# Shaping a minibinder for RecX, change by change

The binder covers a stretch of helices and connecting loops on regulatory protein RecX from Chloroflexota. This surface mixes exposed aromatic rings with arginines, lysines and accessible backbone groups. The starting design is a 92-residue minibinder with three helices and a strongly acidic final section.

Target sequence, which may be one domain of RecX: MRKLTDDATPQHCLNVAYHYLTYRARSEVELRQYLHKRGFGDEVVGEIITRLKEQGLIDDVAFAQFWRDSRLSSKPRSKRLISQELKEKKVAEDTIKQVTNDIDDEESAYKLACCRVHMLAHLDYPDFQRRLSNYLAYRGFSYDVIRQTVSRLWKEKQSRT

Starting binder sequence: SSTLEFYLKDARYQLKRLKKLLKRYEKKIESSGGSSSDLEFIETLWVIIAKIMKNEKRLEKVKKKKKDDDDDDDDDDELEEKLEEEEEEEEE

Co-folded model of the target and the binder:
């Protein structure tokens, strides 16, 4: 990918960054990587990132809260998986702890399992257990949380019939 | 969808945050006078806010028309992919 040599000014980089931010909140690293992808060099990107932080337009706490809420929506991921995703986005460990400490994996796993249970209602227990457990494991939930969630939903299914 | 609700929540959160930021800059200009750079940033903030408000209204319209509460992960992935494609189309 060729660089934008005619338009590599700090103002152009800044305008590209402003536009990227209109779609959703971004972490500092996410924005830095985008600006590099757009062809801006390290010096210009560093200057623009510093300016955006001083202006208050980027805020990694706000980004981490946004990411957490995204991953806890209708098909929640586990606390562990969300924390690892934020670490991969280079969010500071203290910020990750701040935004993830209150995540309730038992509640999240139950909510997620409820999205699937309709499709599994006709299965016997061994197949129900296997499929629901695999689904929850893919989303990062621990064995103990999975076991409790599967057992709870199986009992609820039996109570309705 | 839950992806739609997520983007609505993001838009509202960012609007609240950016309007607070705008007020802070307006107060700075009133108390100590503004540089041309500060005035340009205020104009830029209004542009960003307007774009987010337009996006919020578009998403509300989409939510109003949607009757299916299908929580398929594929739907969420498609929306996020489309938004990223729009961002990349502005690459020159």
């Amino acid at each position: 990918m060729r660089k934008l040599t005619d338009d590599a000014t700090p103002q152009h980089c800044l305008n590209v960054a402003y536009h990227y931010l209109t779609y959703r909140a971004r972490s500092e690293v996410e924005l830095r990587q985008y600006l590099h992808k757009r062809g801006f060099g390290d010096e210009v990107v560093g200057e623009i990132i510093t300016r955006l932080k001083e202006q208050g337009l980027i805020d990694d706490v706000a980004f981490a809260q946004f990411w957490r809420d995204s991953r806890l929506s209708s098909k929640p991921r586990s606390k562990r998986l969300i924390s690892q995703e934020l670490k991969e986005k280079k969010v500071a460990e203290d910020t990750i702890k701040q935004v993830t400490n209150d995540i309730d994996d038992e509640e999240s796993a139950y909510k997620l399992a409820c999205c699937r249970v309709h499709m599994l209602a006709h299965l016997d227990y061994p197949d129900f257990q296997r499929r629901l457990s695999n689904y929850l494991a893919y989303r990062g939930f621990s064995y103990d949380v999975i076991r409790q969630t599967v057992s709870r939903l199986w009992k609820e299914k039996q109570s309705r019939t | 969808s839950s992806t739609l609700e997520f983007y609505l929540k993001d838009a509202r959160y960012q609007l609240k945050r950016l309007k607070k930021l705008l007020k802070r800059y307006e107060k700075k200009i009133e108390s100590s006078g503004g540089s041309s750079s500060d005035l340009e940033f205020i104009e830029t903030l209004w542009v960003i806010i307007a774009k987010i408000m337009k996006n919020e209204k578009r998403l509300e319209k989409v939510k109003k028309k949607k009757k299916d509460d299908d929580d398929d992960d594929d739907d969420d992935d498609e929306l996020e992919e489309k938004l990223e494609e729009e961002e990349e189309e502005e690459e020159e």

Every structure and binding effect described here is a computational prediction, with nothing measured. Each variant is made from the best design so far and compared with it, and its changes carry forward only if it does better.

## 1. What does I48F do in the binder's second helix?

Result: I48F is predicted to be neutral and is not kept. The isoleucine rests against target Y18 and L57. Phenylalanine keeps these partners and also reaches target L21 and T22, while the binder settles differently. This largely nonpolar patch seems to accept a ring without rewarding the extra bulk.

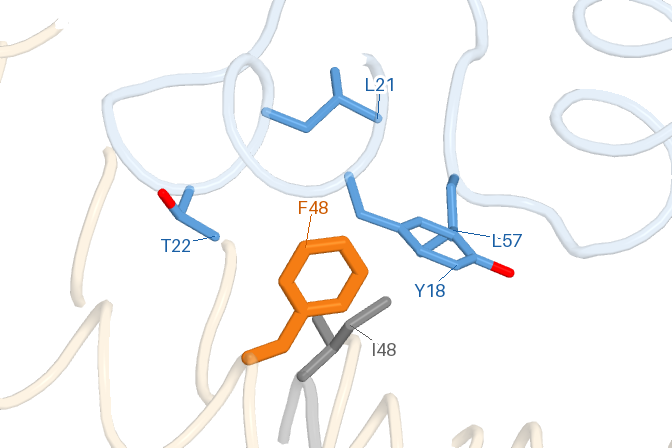
I48F beside target Y18, L21, T22 and L57, with the old side chain in gray, the new one in orange and target residues in blue. These views use one predicted model apiece and draw its polar contacts as dashes; the text goes by what most predictions agree on, which may be fewer bonds.

## 2. How do R24E in the first helix and F41Y and I52M in the second fare together?

Result: The variant underperforms in silico. Beforehand, binder R24 grazes target Q55, F41 lies against target Q55 and L57, and I52 meets target T22. Afterward, the binder cannot be placed reliably. The charge reversal, the added hydroxyl and the more flexible methionine are all possible causes.

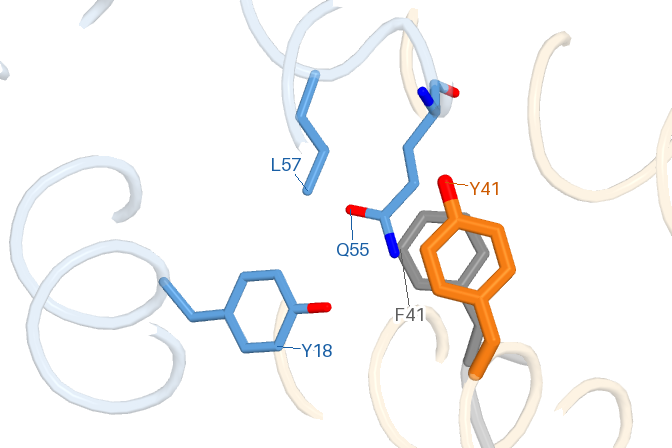
F41Y overlaid on the earlier pose, with target Y18, Q55 and L57.

## 3. What comes of pairing Y25N in the first helix with I48W?

Result: The pair is predicted to be deleterious. Binder Y25 only brushes target E54 and Q55, while I48 sits against target Y18 and L57. The variant has no dependable docked position. Tryptophan may be too large where phenylalanine fits, but losing the tyrosine could matter too.

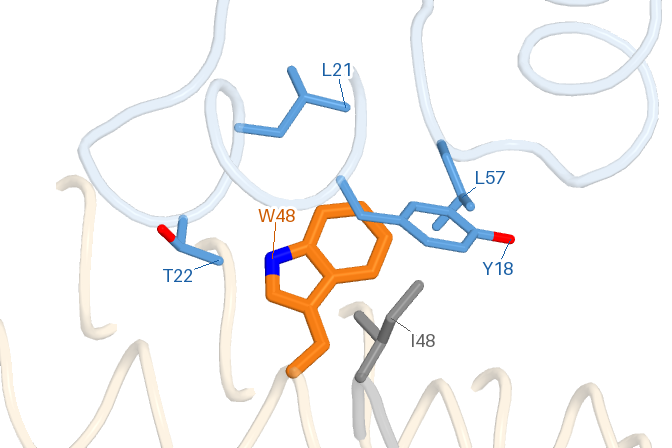
I48W with target Y18, L21, T22 and L57.

## 4. What happens with L45N in the second helix, D73R in the following loop and E90N in the third helix?

Result: This combination underperforms in silico. Binder position 45 loses its light touch on target L57. Position 73 gives up salt bridges to target K75 and R139, as expected when an acid turns basic. Binder N90 still hydrogen-bonds to target H19 and Y23, though to H19 now through backbone. New polar contacts form elsewhere, including binder E80 with target K89. The charge reversal is a plausible cost but is not tested alone.

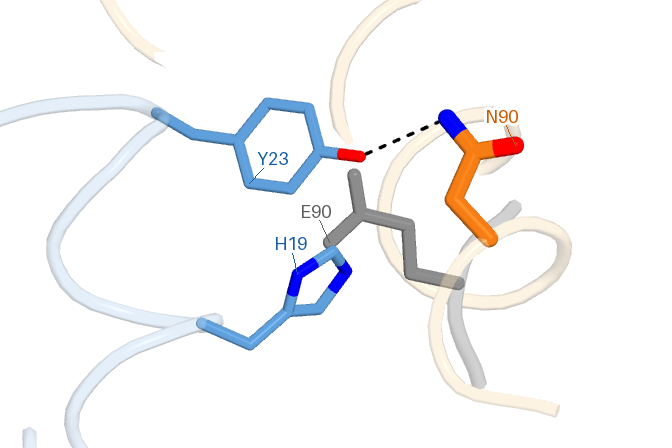
E90N with target H19 and Y23.

## 5. What is the effect of L21H in the first helix with I48W and K51F in the second?

Result: The variant underperforms in silico by a wide margin. The original binder residues cover neighboring spots: L21 at target G56, I48 at target Y18 and L57, and K51 at target T22. With larger rings in their place, no trustworthy complex emerges. Crowding is a reasonable guess, although neither variant containing I48W isolates it.

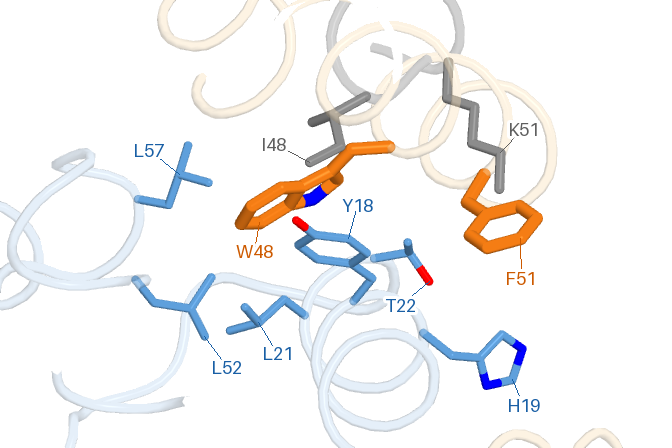
I48W and K51F with target Y18, H19, L21, T22, L52 and L57.

## 6. What does F6V do early in the first helix?

Result: F6V is predicted to be beneficial, giving a new best design so far. The phenylalanine contacts target F66 and S70. Valine keeps both and adds target W67 and R71 as the binder repositions. Binder S1 and T3 now hydrogen-bond to target R71, and binder Y7 meets target W67. The smaller side chain probably lets this end of the helix move closer. That appears to outweigh the loss of binder Q14's contact with target A25 and binder R17's bond to the target L57 backbone.

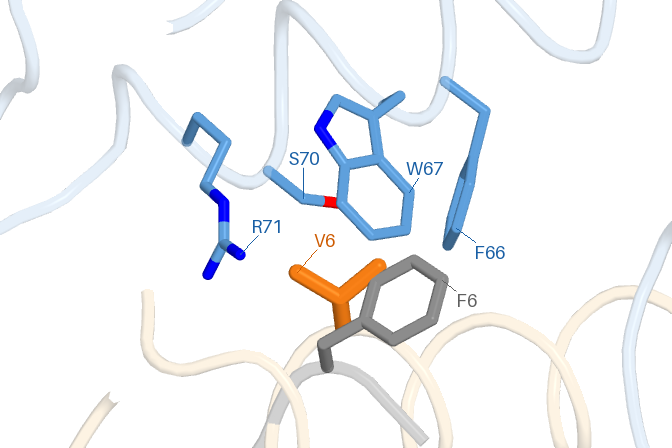
F6V with target F66, W67, S70 and R71, the old binder overlaid on the new pose.

## 7. How does the design respond to K9D in the first helix plus E80Q and E90Y in the third?

Result: Together they are predicted to be deleterious. The shorter binder D9 stays against target F66 but lacks lysine's hydrogen bond to target S73. Uncharged Q80 loses the salt bridge to target K89, and Y90 drops the glutamate's hold on target Y23. The binder moves, regaining contacts at target A25 and L57 but losing the bond from its T3 to target R71. Each change removes a polar link, so the cost may be shared.

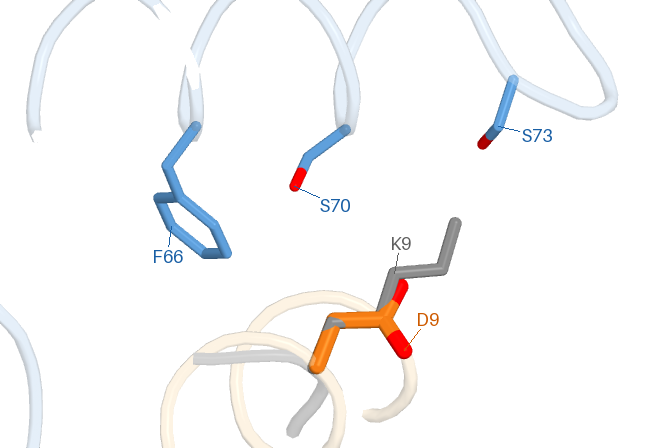
K9D with target F66, S70 and S73.

## 8. What about S37E in the second helix?

Result: S37E is predicted to be neutral, so the serine stays for now. Neither side chain makes lasting contact with RecX, which fits the lack of effect.

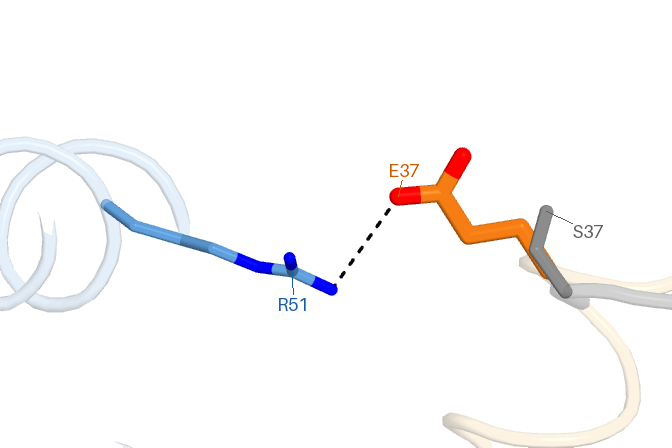
S37E with target R51.

## 9. What follows from R17K in the first helix, D74L in the loop before the third and E92D at the chain's end?

Result: The variant outperforms in silico, and all three changes carry forward. Binder R17 hydrogen-bonds to the target G56 backbone, whereas lysine here only skims target G56 and L57. Positions 74 and 92 have no consistent partner before or after. As the binder resettles, its S1 forms backbone-to-backbone hydrogen bonds with target S73 and S74, and its Y7 trades target W67 for Y23. Better anchoring of the N-terminus may explain the gain, but no single change can be credited.

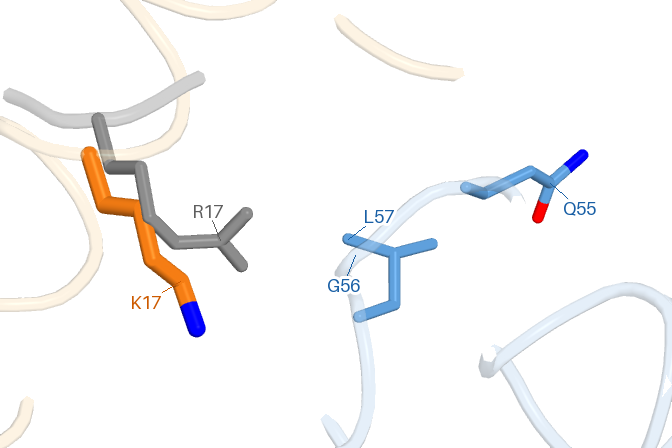
R17K with target Q55, G56 and L57.

## 10. How does S37E fare alongside E84A in the third helix?

Result: The pair is predicted to be beneficial and joins the best design so far. Binder position 37 still has no stable partner, and position 84 just grazes target Y23 as either residue. The differences lie elsewhere: binder E87 gains hydrogen bonds to target H19 and Y23, while binder N55 stops leaning on Y23. Alanine favors helices and removes a negative charge about a turn from E87, which may help that glutamate settle.

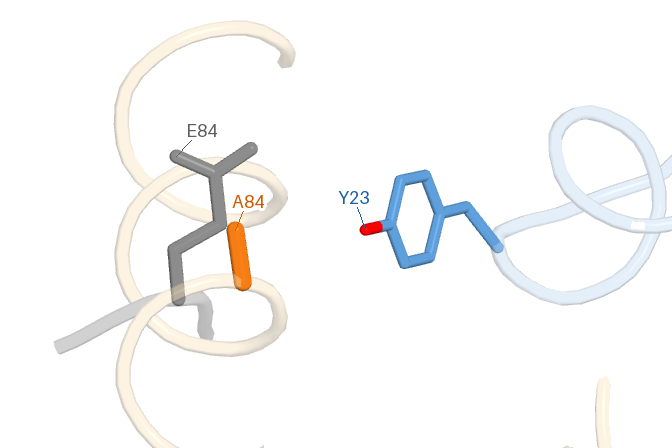
E84A with target Y23.

## 11. What does D75E do in the loop before the third helix?

Result: D75E underperforms in silico. Neither acid engages the target consistently. Binder D70 loses its salt bridge to target K75, although binder E80 gains one to target R24 and binder N55 meets target Y23. The longer side chain may rearrange the loop, but the contacts give no clear explanation.

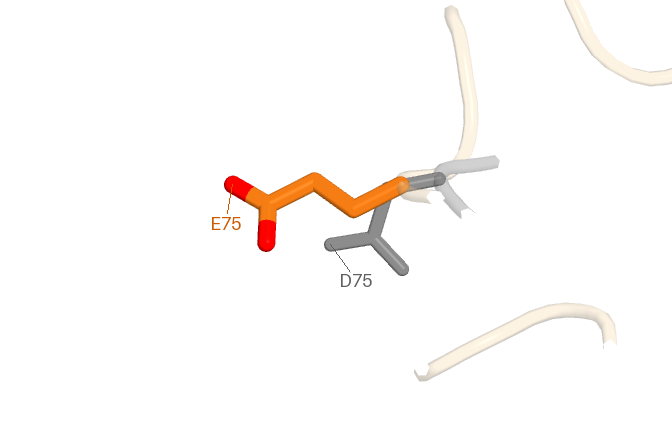
D75E, with no target residue close enough to draw.

## 12. What happens with D76N at the start of the third helix?

Result: D76N is predicted to be strongly deleterious. The aspartate forms salt bridges with target R24 and K89, despite lying near the like-charged target E30. Asparagine has a similar shape but no charge, and merely brushes target R71. Binder S1 also loses its backbone bond to target S74, and binder N55 switches from the backbone of target T22 to that of Y23. The negative charge appears to hold the wider interface in register.

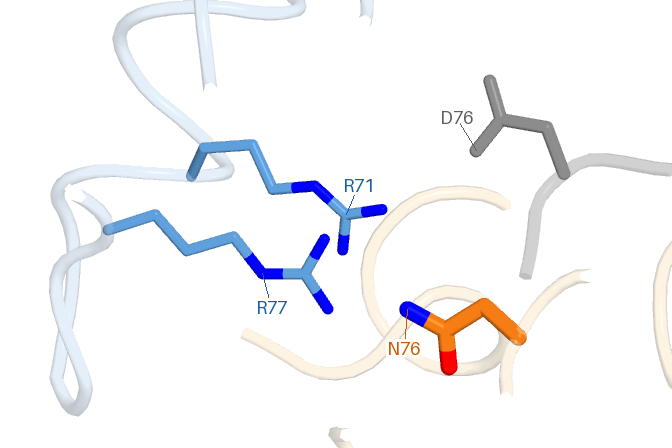
D76N with target R71 and R77, the old binder overlaid on the new pose.

## 13. What is the effect of N55L in the second helix?

Result: N55L falls far behind in silico. The asparagine hydrogen-bonds to the backbone of target T22. Leucine is about the same size but cannot make this bond, and rests against target Y23 instead. A new salt bridge from binder D71 to target R116 does not compensate. The site seems to need a polar partner for the exposed backbone.

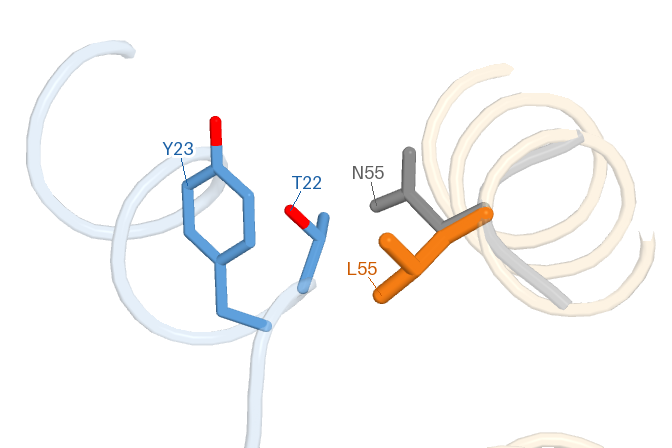
N55L with target T22 and Y23.

## 14. What does A84E, a return to the starting residue, do?

Result: The reversal is predicted to be deleterious, so alanine stays. Both residues only skim target Y23, but with glutamate back, binder E87 loses its hydrogen bond to target H19 and binder N55 again leans on Y23. Because E37 remains in place, this variant isolates a benefit of A84, probably exerted through its neighbors.

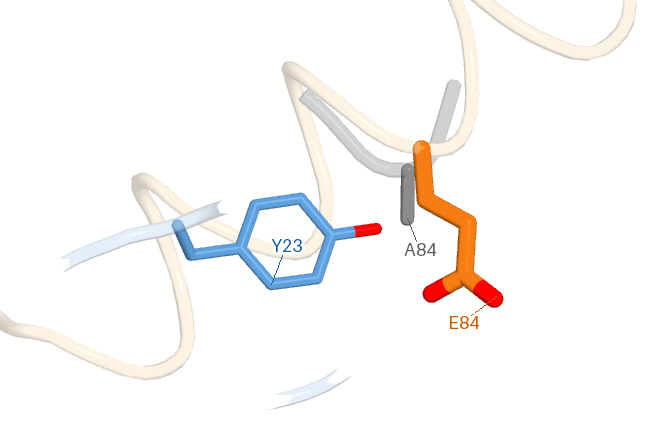
A84E with target Y23.

## 15. How does T3L in the first helix combine with D75E and D76N?

Result: The combination underperforms heavily in silico. Binder L3 exchanges threonine's hydrogen bond to target R71 for nonpolar contact with target W67 and R71. Binder E75 gains a backbone hydrogen bond with target Y138, which N76 just brushes, having lost the salt bridges to target R24 and K89. The binder sits differently, and its Y7 no longer bonds to target R24. D76N alone carries a large penalty and D75E also hurts, so the effect of T3L remains unknown.

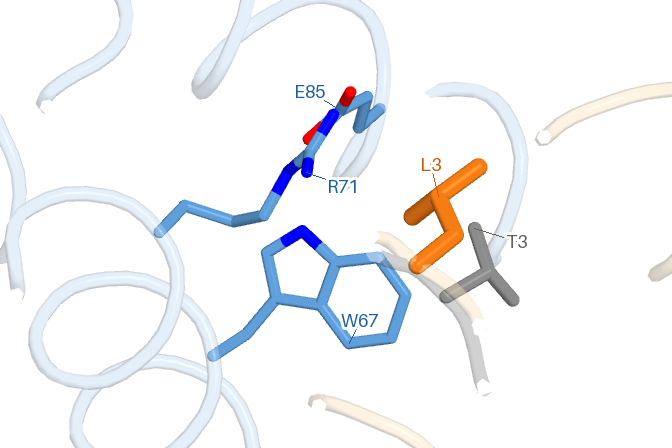
T3L with target W67, R71 and E85.

## 16. What does L18A do in the first helix?

Result: L18A underperforms in silico. The leucine only grazes target L57, and alanine loses even that, while binder N55 comes against target Y23. So small a contact hardly explains the outcome. Leucine may also support packing between the binder's own helices.

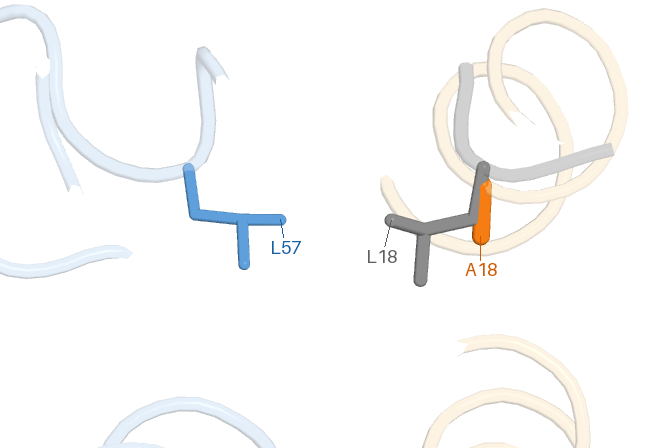
L18A with target L57.

## 17. What comes of K17T in the first helix?

Result: K17T is predicted to be deleterious. In the best design so far, the lysine hydrogen-bonds to the target G56 backbone, as arginine did earlier. Threonine, shorter and less suited to a helix, makes no lasting contact. Binder Q14 gains a bond to the target L21 backbone and binder D71 pairs with target R139, but the links from binder D70 to target K75 and from binder E87 to target H19 disappear. Reach probably matters here.

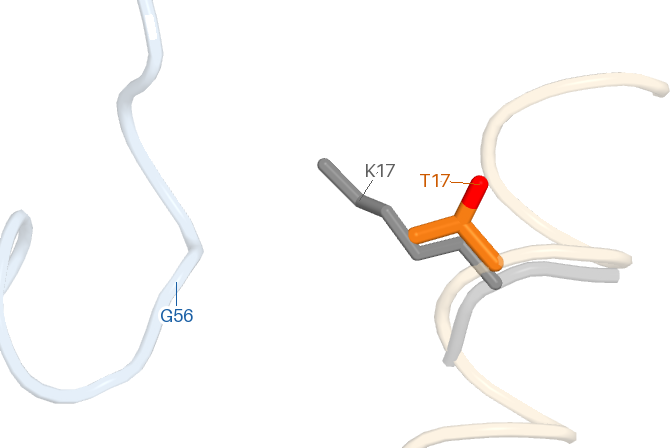
K17T with target G56.

## The best design overall

The design from variant 10 is the best overall, carrying F6V, R17K, S37E, D74L, E84A and E92D. It far outperforms the start in silico, and its interface is predicted with confidence.

Final binder sequence: SSTLEVYLKDARYQLKKLKKLLKRYEKKIESSGGSSEDLEFIETLWVIIAKIMKNEKRLEKVKKKKKDDDDDDLDDDELEEKLAEEEEEEED

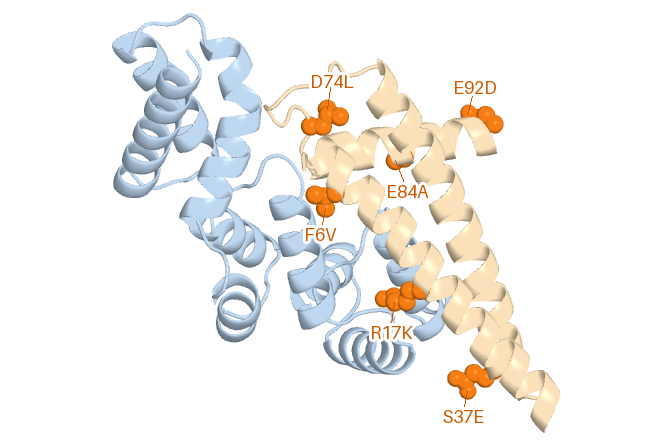
The final complex, with the target in pale blue, the binder in pale orange and side chains that differ from the start as orange spheres.

## What does RecX want from a binder?

Along the binder's first helix, the predictions favor compact valine over phenylalanine at position 6, against target W67, S70 and R71. Around it, polar S1 and T3 hydrogen-bond to the target's S70 to S74 stretch, Y7 and D10 engage target R24, and K9 and Y13 cover target F66. Further on, they favor a long hydrogen-bond donor at 17 for the target G56 backbone, and leucine over alanine at 18.

On the second helix, nonpolar F41, I48 and I52 cover target L57, Y18 and T22, with no predicted gain from enlarging 48. Position 55 is best served by a polar side chain that bonds to the target T22 backbone.

In the acidic section, the predictions strongly favor a negative charge at binder 76, facing target R24 and K89. Binder D70 and E80 pair with target K75 and R26, and E87 bonds to target H19 and Y23, apparently helped by alanine at 84.

Above all, the predictions argue against neutralizing binder D76 or making N55 hydrophobic. They also disfavor shortening 17 or 18, lengthening D75 and restoring glutamate at 84. Tryptophan at 48 is suspect, though tested only alongside other changes.